# Editing a nanobody against a GIY-YIG domain protein

The target was a GIY-YIG domain-containing protein from Pseudomonadota.

Target sequence: MGIERIYFVYLLASRPFGTLYVGVTNDLIARSYDHRTGAIPGFTKKYGVHRLVWFEQHSSIETAMLREKRIKRWRREWKFNLIENTNRHWEDYYPRLLEAGWFAVRDSVGR

Starting nanobody, numbered sequentially along the chain: QVQLQESGGGLVQAGDSLRLSCAASGRLFSLLVIGWFRQAPGKEREFVAASRSSNDYADSVKGRFTISRNNAKNTVYLQMNSLKPEDTAVYYCVATFGFPENFRDGGTAIYYWGQGTQVTVSS

Co-folded model of the target and the binder:
């Protein structure tokens, strides 16, 4: 039994129908935390884009990066549809990630 | 990792009802999209239902099958009413984290598959 590699393509929003950001990560909680605290310089810090409104799992970095590049070039309305198909009210998923016990995993790796 | 275990399959008569259960183990159950695919002998696997923010069904089962979810038990159910011989298949519980656009297609969007449970509907 090997260790499963999990990658996420994700969308952040500044607010419903606001500024959007597409990214890829292997640690959705840590990356979301970094965006929310302004630890990542650039676009999301500059425009306050930190609500985690959508994400999907990938087993390879290559498929995740390709998906990210494709979504980046979509029209804004297509990105809105992608979000609203599963997140009608633009809910921020970050608190749910914290509640689901993700901290316990991070604590066991030396925090 | 997520592990999925189906139960509740069996042999029934046409018109009968059956309830399948899928118990999920692992973290972040509330963030899983969980659903059902089925595979009849000699055919490709096909989408049946998914438990999402709005439940989703294949056209062939709408009105007869109902998916439901019990987060306290980490379990998803498929209630199958008015069963037909055409519903005979191995039913797989399936899952992925997040909200893939292509869940219905089954391919690389679904990362966790159960072992399957046989449903046989005799005429």
């Amino acid at each position: 039994m090997g260790i499963e590699r999990i990658y996420f393509v994700y969308l952040l929003a500044s607010r419903p129908f606001g500024t959007l950001y597409v990214g890829v990560t292997n640690d959705l909680i840590a990356r979301s935390y970094d965006h929310r605290t302004g630890a990542i310089p650039g676009f999301t810090k500059k425009y306050g884009v930190h609500r985690l409104v959508w994400f999907e799992q990938h087993s390879s970095i290559e498929t995740a990066m390709l998906r990210e590049k494709r979504i980046k070039r979509w029209r804004r309305e297509w990105k809105f549809n992608l979000i609203e198909n599963t997140n009608r009210h633009w809910e921020d998923y970050y608190p749910r990630l914290l509640e689901a016990g993700w901290f316990a995993v991070r604590d066991s790796v030396g925090r | 990792q997520v592990q999925l275990q189906e139960s509740g399959g069996g042999l029934v008569q046409a018109g009968d009802s059956l309830r399948l259960s899928c118990a999920a183990s692992g973290r972040l159950f509330s963030l899983l999209v969980i659903g059902w695919f089925r595979q009849a002998p000699g055919k490709e696997r096909e989408f049946v239902a998914a438990s999402r923010s709005s439940n989703d069904y294949a056209d062939s089962v709408k009105g007869r099958f109902t998916i439901s979810r019990n987060n306290a038990k980490n379990t998803v159910y498929l209630q199958m009413n008015s069963l037909k011989p055409e519903d005979t298949a191995v039913y797989y519980c399936v899952a992925t984290f997040g909200f893939p656009e292509n869940f219905r297609d089954g391919g690389t969007a679904i990362y966790y598959w159960g072992q399957g449970t046989q449903v046989t509907v005799s005429s």

All structures and outcomes here are computed predictions, not experimental measurements.

## CDR3 and the target's strand

Round 1 made the nanobody edits Phe97Tyr + Phe99Ser + Tyr111Arg. Phe97 had hydrogen-bonded through its backbone to target Gln57, Phe99 to target Trp54 and Phe55, and Tyr111 had lain along target Gln57 to Ser59. The variant badly underperformed the starting design, the initial reference, in silico. No reliable pose emerged, perhaps because two aromatic contacts went at once.

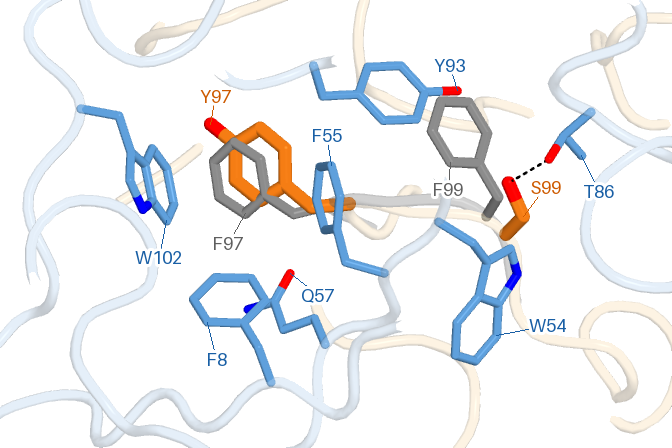
Phe97Tyr and Phe99Ser near target Trp54, Phe55 and Gln57, with old side chains gray, new ones orange and target residues blue. Each close-up shows one of several predicted models, with close polar atoms joined by dashes; the description keeps to bonds found in a majority of the models.

Round 2 tried Leu28Pro + Tyr111Asp, replacing a CDR1 leucine that rested on target Ala100 and Trp102, and the tyrosine beside target Gln57 to Ser59. The predicted loss was large, and the binding mode uncertain. Both substitutes offer less nonpolar surface, a plausible cost.

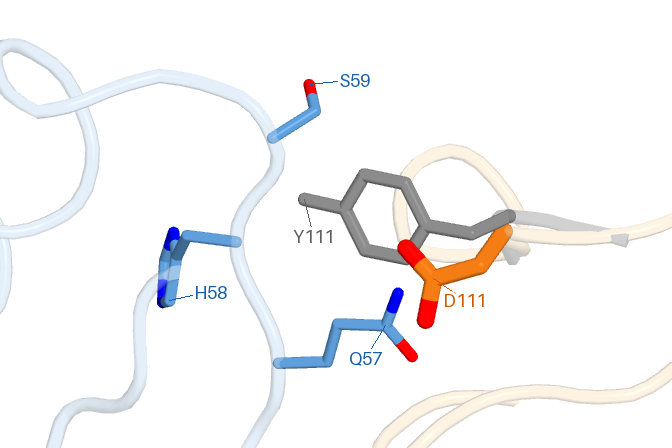
Tyr111Asp overlaid on the reference pose, beside target Gln57, His58 and Ser59.

Round 3 combined Phe97Tyr + Phe99Gly + Glu101Asp. Besides their backbone bonds, Phe97 had packed against target Gln57 and Phe99 against target Thr86 and Tyr93, while Glu101 had formed a salt bridge with target Arg67. A large predicted gain made this the new reference.

The pose shifted. Tyr97 lay against target Phe55, Gln57 and Trp102, Gly99 only grazed the surface, and Asp101 met target Trp74. Nanobody Ser30 gained a hydrogen bond to target Arg96, and Leu31 traded target Leu97 for Tyr93. Removing the ring at 99 may have let the loops settle differently, though no single edit can take the credit.

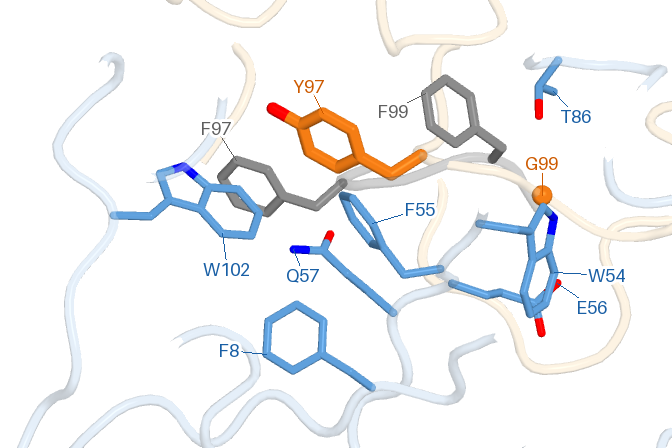
Phe97Tyr and Phe99Gly near target Trp54, Phe55, Gln57 and Trp102.

## The three loops and their surroundings

Round 4 introduced Ser30Gly + Leu31Ile + Asn102Val. Ser30 had bonded to target Arg96, Leu31 had nestled against target Phe55, Tyr93 and Arg96, and Asn102 had no consistent partner. The set was predicted to destabilize the complex greatly. Ile31 kept the same neighbors and Val102 found none, but Gly30 only brushed the arginine, making the missing hydroxyl one suspect.

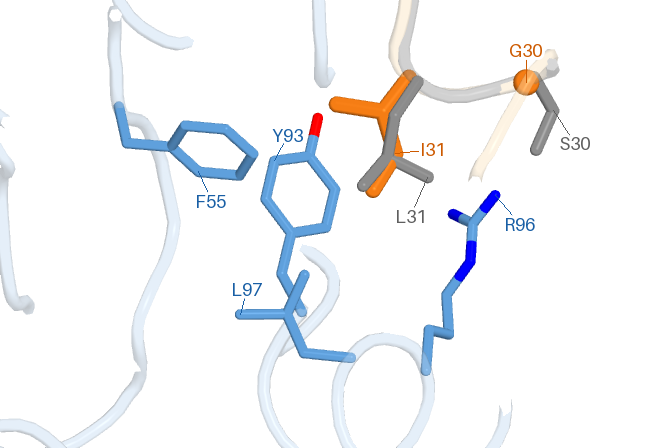
Ser30Gly and Leu31Ile beside target Phe55, Tyr93 and Arg96.

In round 5, Ser54Gln + Tyr112Thr replaced residues that hydrogen-bonded to target Arg88 and Gln57, respectively. This fell far behind the reference in silico, without a dependable pose. Both replacements can form hydrogen bonds, but their different lengths may have misplaced the polar groups.

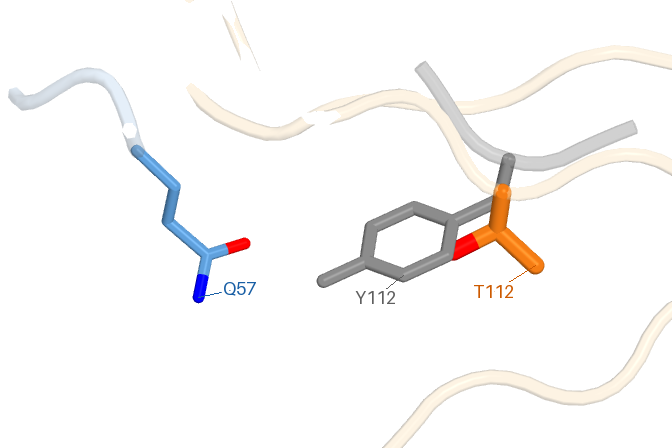
Tyr112Thr next to target Gln57.

Round 6 tested Leu31Ile + Ser53Arg + Asn102Val. Leu31 had sat on target Phe55, Tyr93 and Arg96, Ser53 had made hydrogen bonds with target Glu84, Asn85 and Arg88, and Asn102 had been free. A steep predicted loss followed, and the nanobody could not be placed with confidence. Arginine may be too bulky for the serine's close-fitting site.

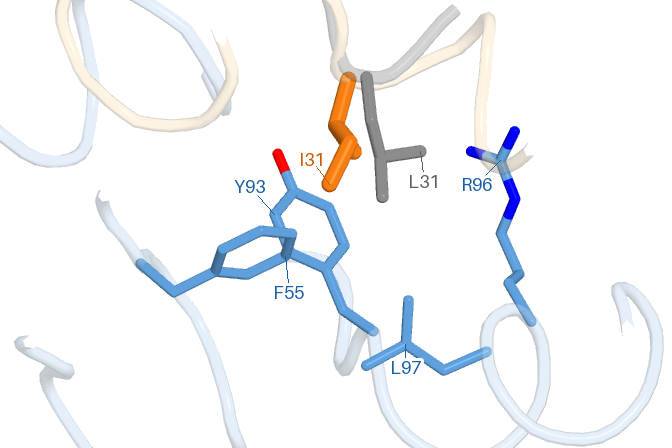
Leu31Ile overlaid on the reference pose, near target Phe55, Tyr93 and Arg96.

Round 7 brought Arg27Tyr + Ser30Gly + Asp101Phe. Arg27 had bonded to the backbone of target Glu99 and touched Ala100, Ser30 had engaged target Arg96, and Asp101 had leaned on target Trp74. The variant underperformed heavily in silico. Its pose was unresolved, although disturbing two CDR1 hydrogen bonds could account for the result.

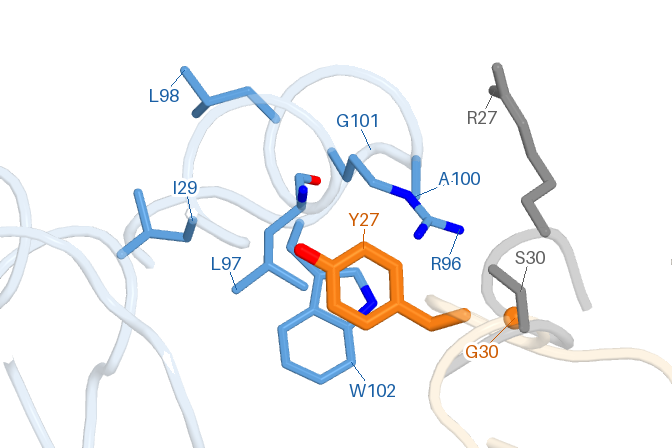
Arg27Tyr and Ser30Gly overlaid on the reference pose, near target Arg96 and Ala100.

## CDR2 and the surface around target Asn85

Round 8 paired Ser53Arg + Ala109Val, changing the serine bonded to target Glu84, Asn85 and Arg88 and an alanine that touched target Glu56. The model predicted strong destabilization. Val109 stayed on Glu56, while Arg53 formed a salt bridge with Glu84 but came close to the positively charged Arg88. Repulsion and the serine's lost hydrogen bonds may have outweighed the new bridge. Nanobody Leu31 also left target Phe55, and Thr108 lost a bond to target His58.

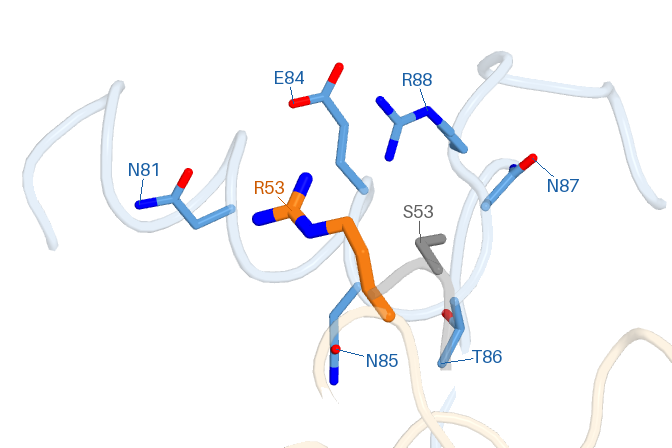
Ser53Arg among target Glu84, Asn85 and Arg88.

Round 9 used Leu31Ile + Ser53Arg, revisiting the leucine on target Phe55, Tyr93 and Arg96 and the serine beside target Asn85. The outcome was a large predicted loss. Ile31 no longer reached Arg96. Arg53 kept a backbone bond with Asn85 and bridged to target Glu84, again with Arg88 nearby, suggesting that a salt bridge is of limited use beside a like charge.

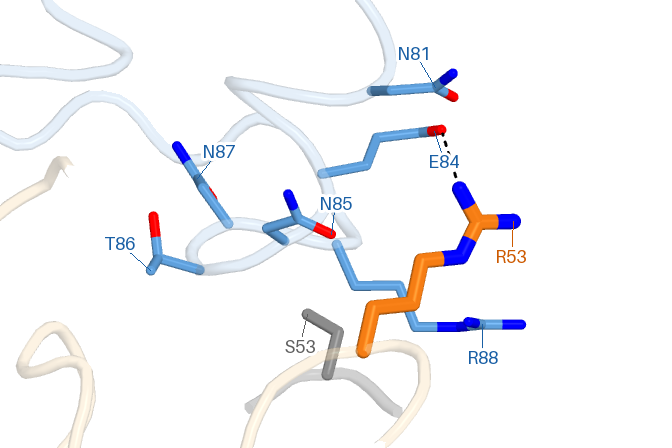
Ser53Arg with target Glu84, Asn85, Thr86 and Arg88.

Round 10 made Ser53Ala + Thr108Leu. Ser53 had bonded around target Asn85, and Thr108 had bonded to target His58 while touching Thr63. The pair underperformed by a wide margin in silico and gave no trustworthy pose. Each edit removed a hydroxyl, so small size alone may not suffice at 53, though the leucine could equally be responsible.

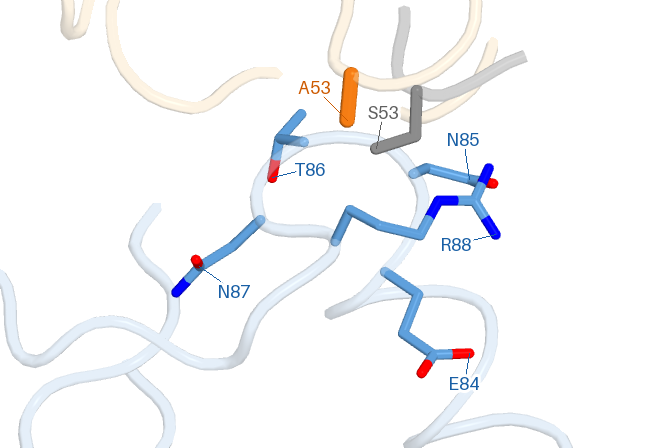
Ser53Ala near target Glu84, Asn85 and Arg88.

## Along target Trp54 to Ser59

Round 11 applied Gly99Arg + Thr108Ser to the glycine skimming target Trp54, Phe55, Glu56 and Leu82 and the threonine on target His58 and Thr63. The predicted loss was severe, with no clear placement. The shifted pose may have left little room for arginine, while serine lacks threonine's methyl group for packing.

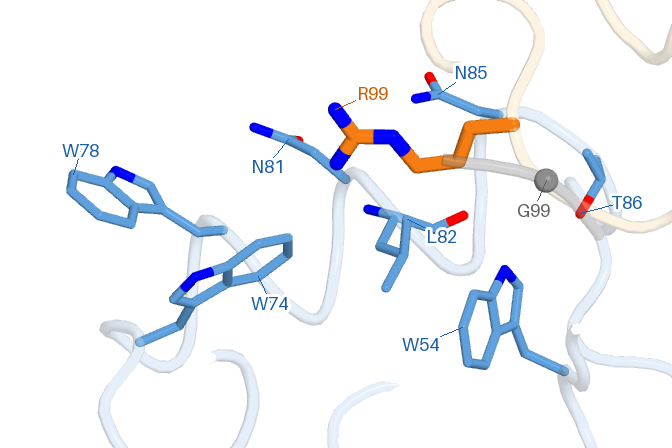
Gly99Arg overlaid on the reference pose, near target Trp54, Trp74 and Leu82.

Round 12 tried Leu31Val + Gly98Ile. Leu31 had contacted target Phe55, Tyr93 and Arg96, and Gly98 had paired backbone to backbone with Phe55. These edits were predicted to destabilize the complex sharply, leaving its geometry in doubt. Valine has less reach than leucine, and a side chain at 98 might obstruct the backbone pairing.

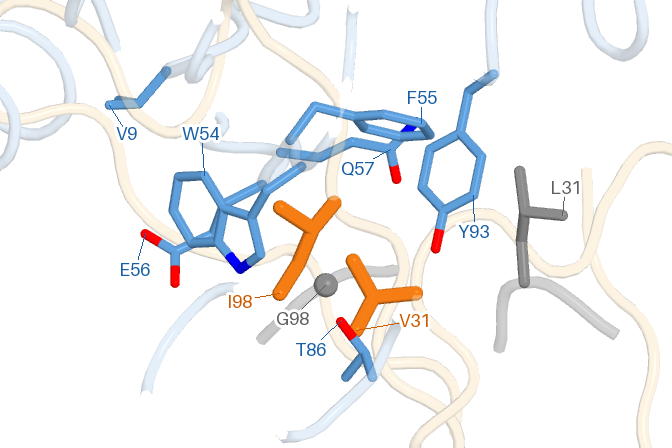
Leu31Val and Gly98Ile overlaid on the reference pose, around target Trp54, Phe55 and Tyr93.

In round 13, Asp101Tyr + Thr108Gln altered the aspartate against target Trp74 and the threonine on target His58 and Thr63. The variant trailed far behind in silico. Tyr101 left Trp74 and scarcely reached target Asn85. Gln108 kept Thr63 but lost both hydrogen bonds to His58, possibly because its longer side chain fitted poorly.

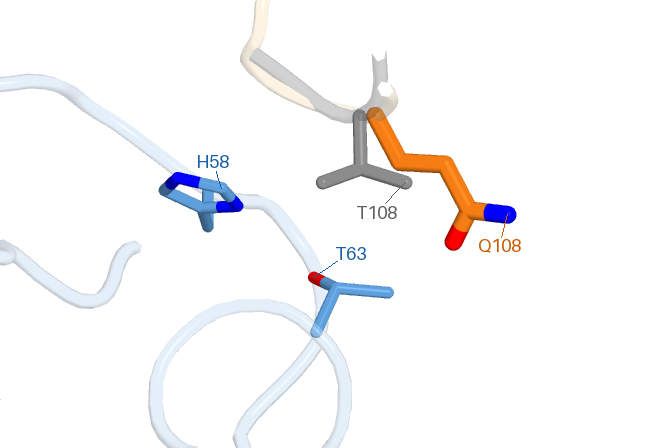
Thr108Gln beside target His58 and Thr63.

Round 14 combined Ser30Gly + Ile110Ser. Ser30 had bonded to target Arg96, while Ile110 had covered target Ile6, Gln57, His58 and Ser59 and shared a backbone bond with Gln57. A large predicted loss resulted, without a settled pose. Serine probably could not replace isoleucine's broad packing, but Ser30Gly had also accompanied earlier losses.

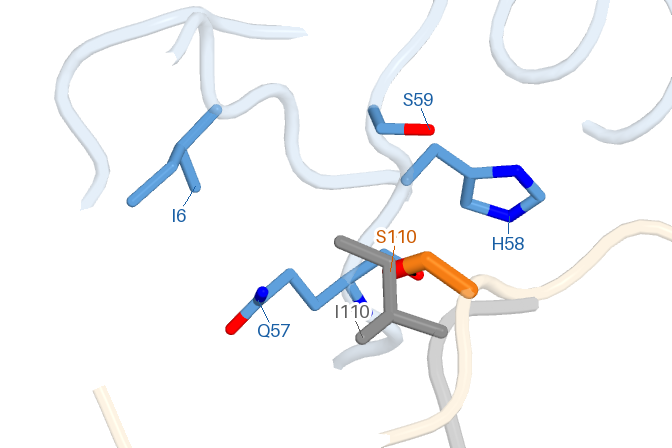
Ile110Ser near target Ile6, Gln57, His58 and Ser59.

Round 15 tested Arg52Gly + Ala109Val, where Arg52 had rested against target Asn85 and Ala109 against target Glu56. The pair outperformed the reference in silico and replaced it.

Gly52 made only slight contact with Asn85, but nanobody Ser53 gained a backbone bond to that residue and Pro100 packed against it. Val109 moved onto target His58. Nanobody Arg27 gained a backbone bond to target Arg96, while contacts with target Glu84 and Thr86 lapsed, as did Leu31's with Arg96. Removing the arginine may have let CDR2 settle around Asn85. Ala109Val had also appeared in round 8's loss, so its own contribution remained unclear.

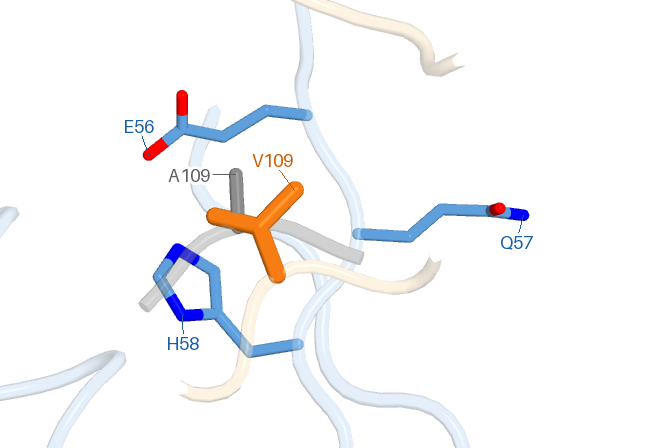
Ala109Val beside target Glu56, Gln57 and His58.

## Around target Phe55 and Tyr93

Round 16 introduced Leu31Ile + Ser53Arg + Thr96Ile. Leu31 had packed against target Phe55 and Tyr93, Ser53 had bonded to target Asn85, and Thr96 had no lasting contact. The predicted loss was large and the pose unreliable. With the first two edits repeating round 9, the result need not reflect Thr96Ile.

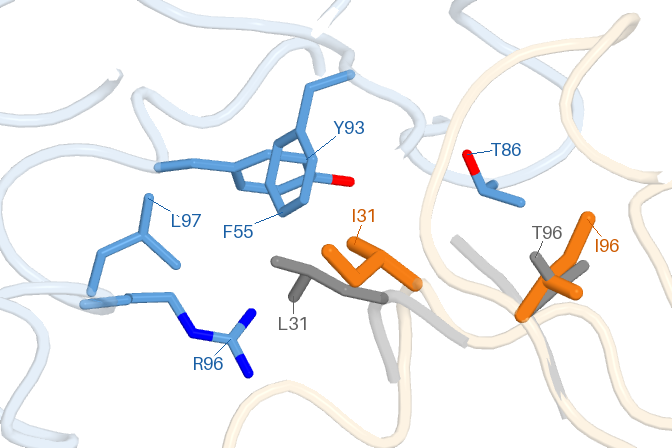
Leu31Ile and Thr96Ile overlaid on the reference pose, near target Phe55, Thr86 and Tyr93.

Round 17 made Leu31His + Gly98Leu, changing the leucine on target Phe55 and Tyr93 and the glycine whose backbone bonded to target Trp54 and Phe55. The variant greatly underperformed in silico, with no convincing placement. Histidine may be too polar for this aromatic patch, and leucine, like isoleucine before it, may have crowded the strand.

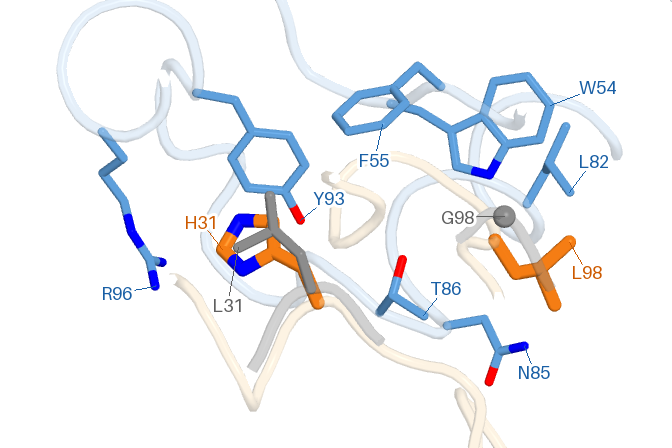
Leu31His and Gly98Leu overlaid on the reference pose, around target Trp54, Phe55 and Tyr93.

## What this target wants

The best design came from round 15 and carried Arg52Gly + Phe97Tyr + Phe99Gly + Glu101Asp + Ala109Val. It far outperformed the start in silico, with a confidently predicted interface.

Final sequence: QVQLQESGGGLVQAGDSLRLSCAASGRLFSLLVIGWFRQAPGKEREFVAASGSSNDYADSVKGRFTISRNNAKNTVYLQMNSLKPEDTAVYYCVATYGGPDNFRDGGTVIYYWGQGTQVTVSS

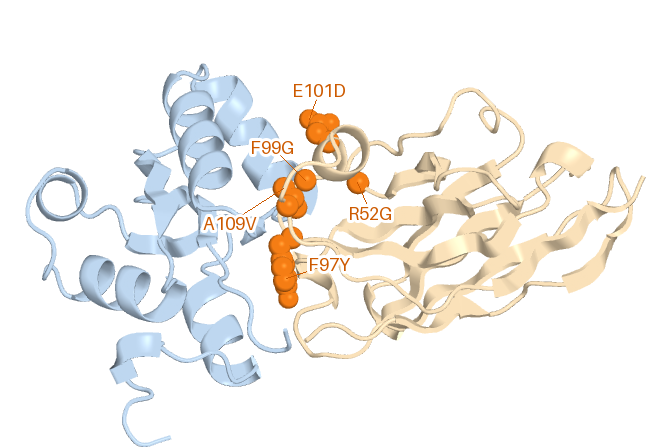
The final complex, with the target pale blue, the nanobody pale orange and side chains that differ from the start as orange spheres.

The predictions favor a CDR3 that lies close along target Trp54 to Ser59. In the best design, nanobody Gly98 and Ile110 paired with the backbone of target Phe55 and Gln57, with glycine at 99 and an aromatic at 97 against target Phe55 and Trp102. Ile110 also supplied broad nonpolar packing, while Thr108 and Tyr112 hydrogen-bonded to target His58 and Gln57.

In CDR1, they favor leucines at 28 and 31, the first against target Leu97, Ala100 and Trp102 and the second against target Phe55 and Tyr93, supported by hydrogen bonds from Arg27 and Ser30 to target Arg96. In CDR2, they favor small residues beside target Asn85: glycine at 52 and a hydrogen-bonding serine at 53.

The edits to avoid, on these predictions, are arginine at 53, bulk at 98 or 99, large aromatics at 101, and replacements for Ser30, Leu31 or Thr108. Every round changed several residues, so these preferences are inferred from combinations.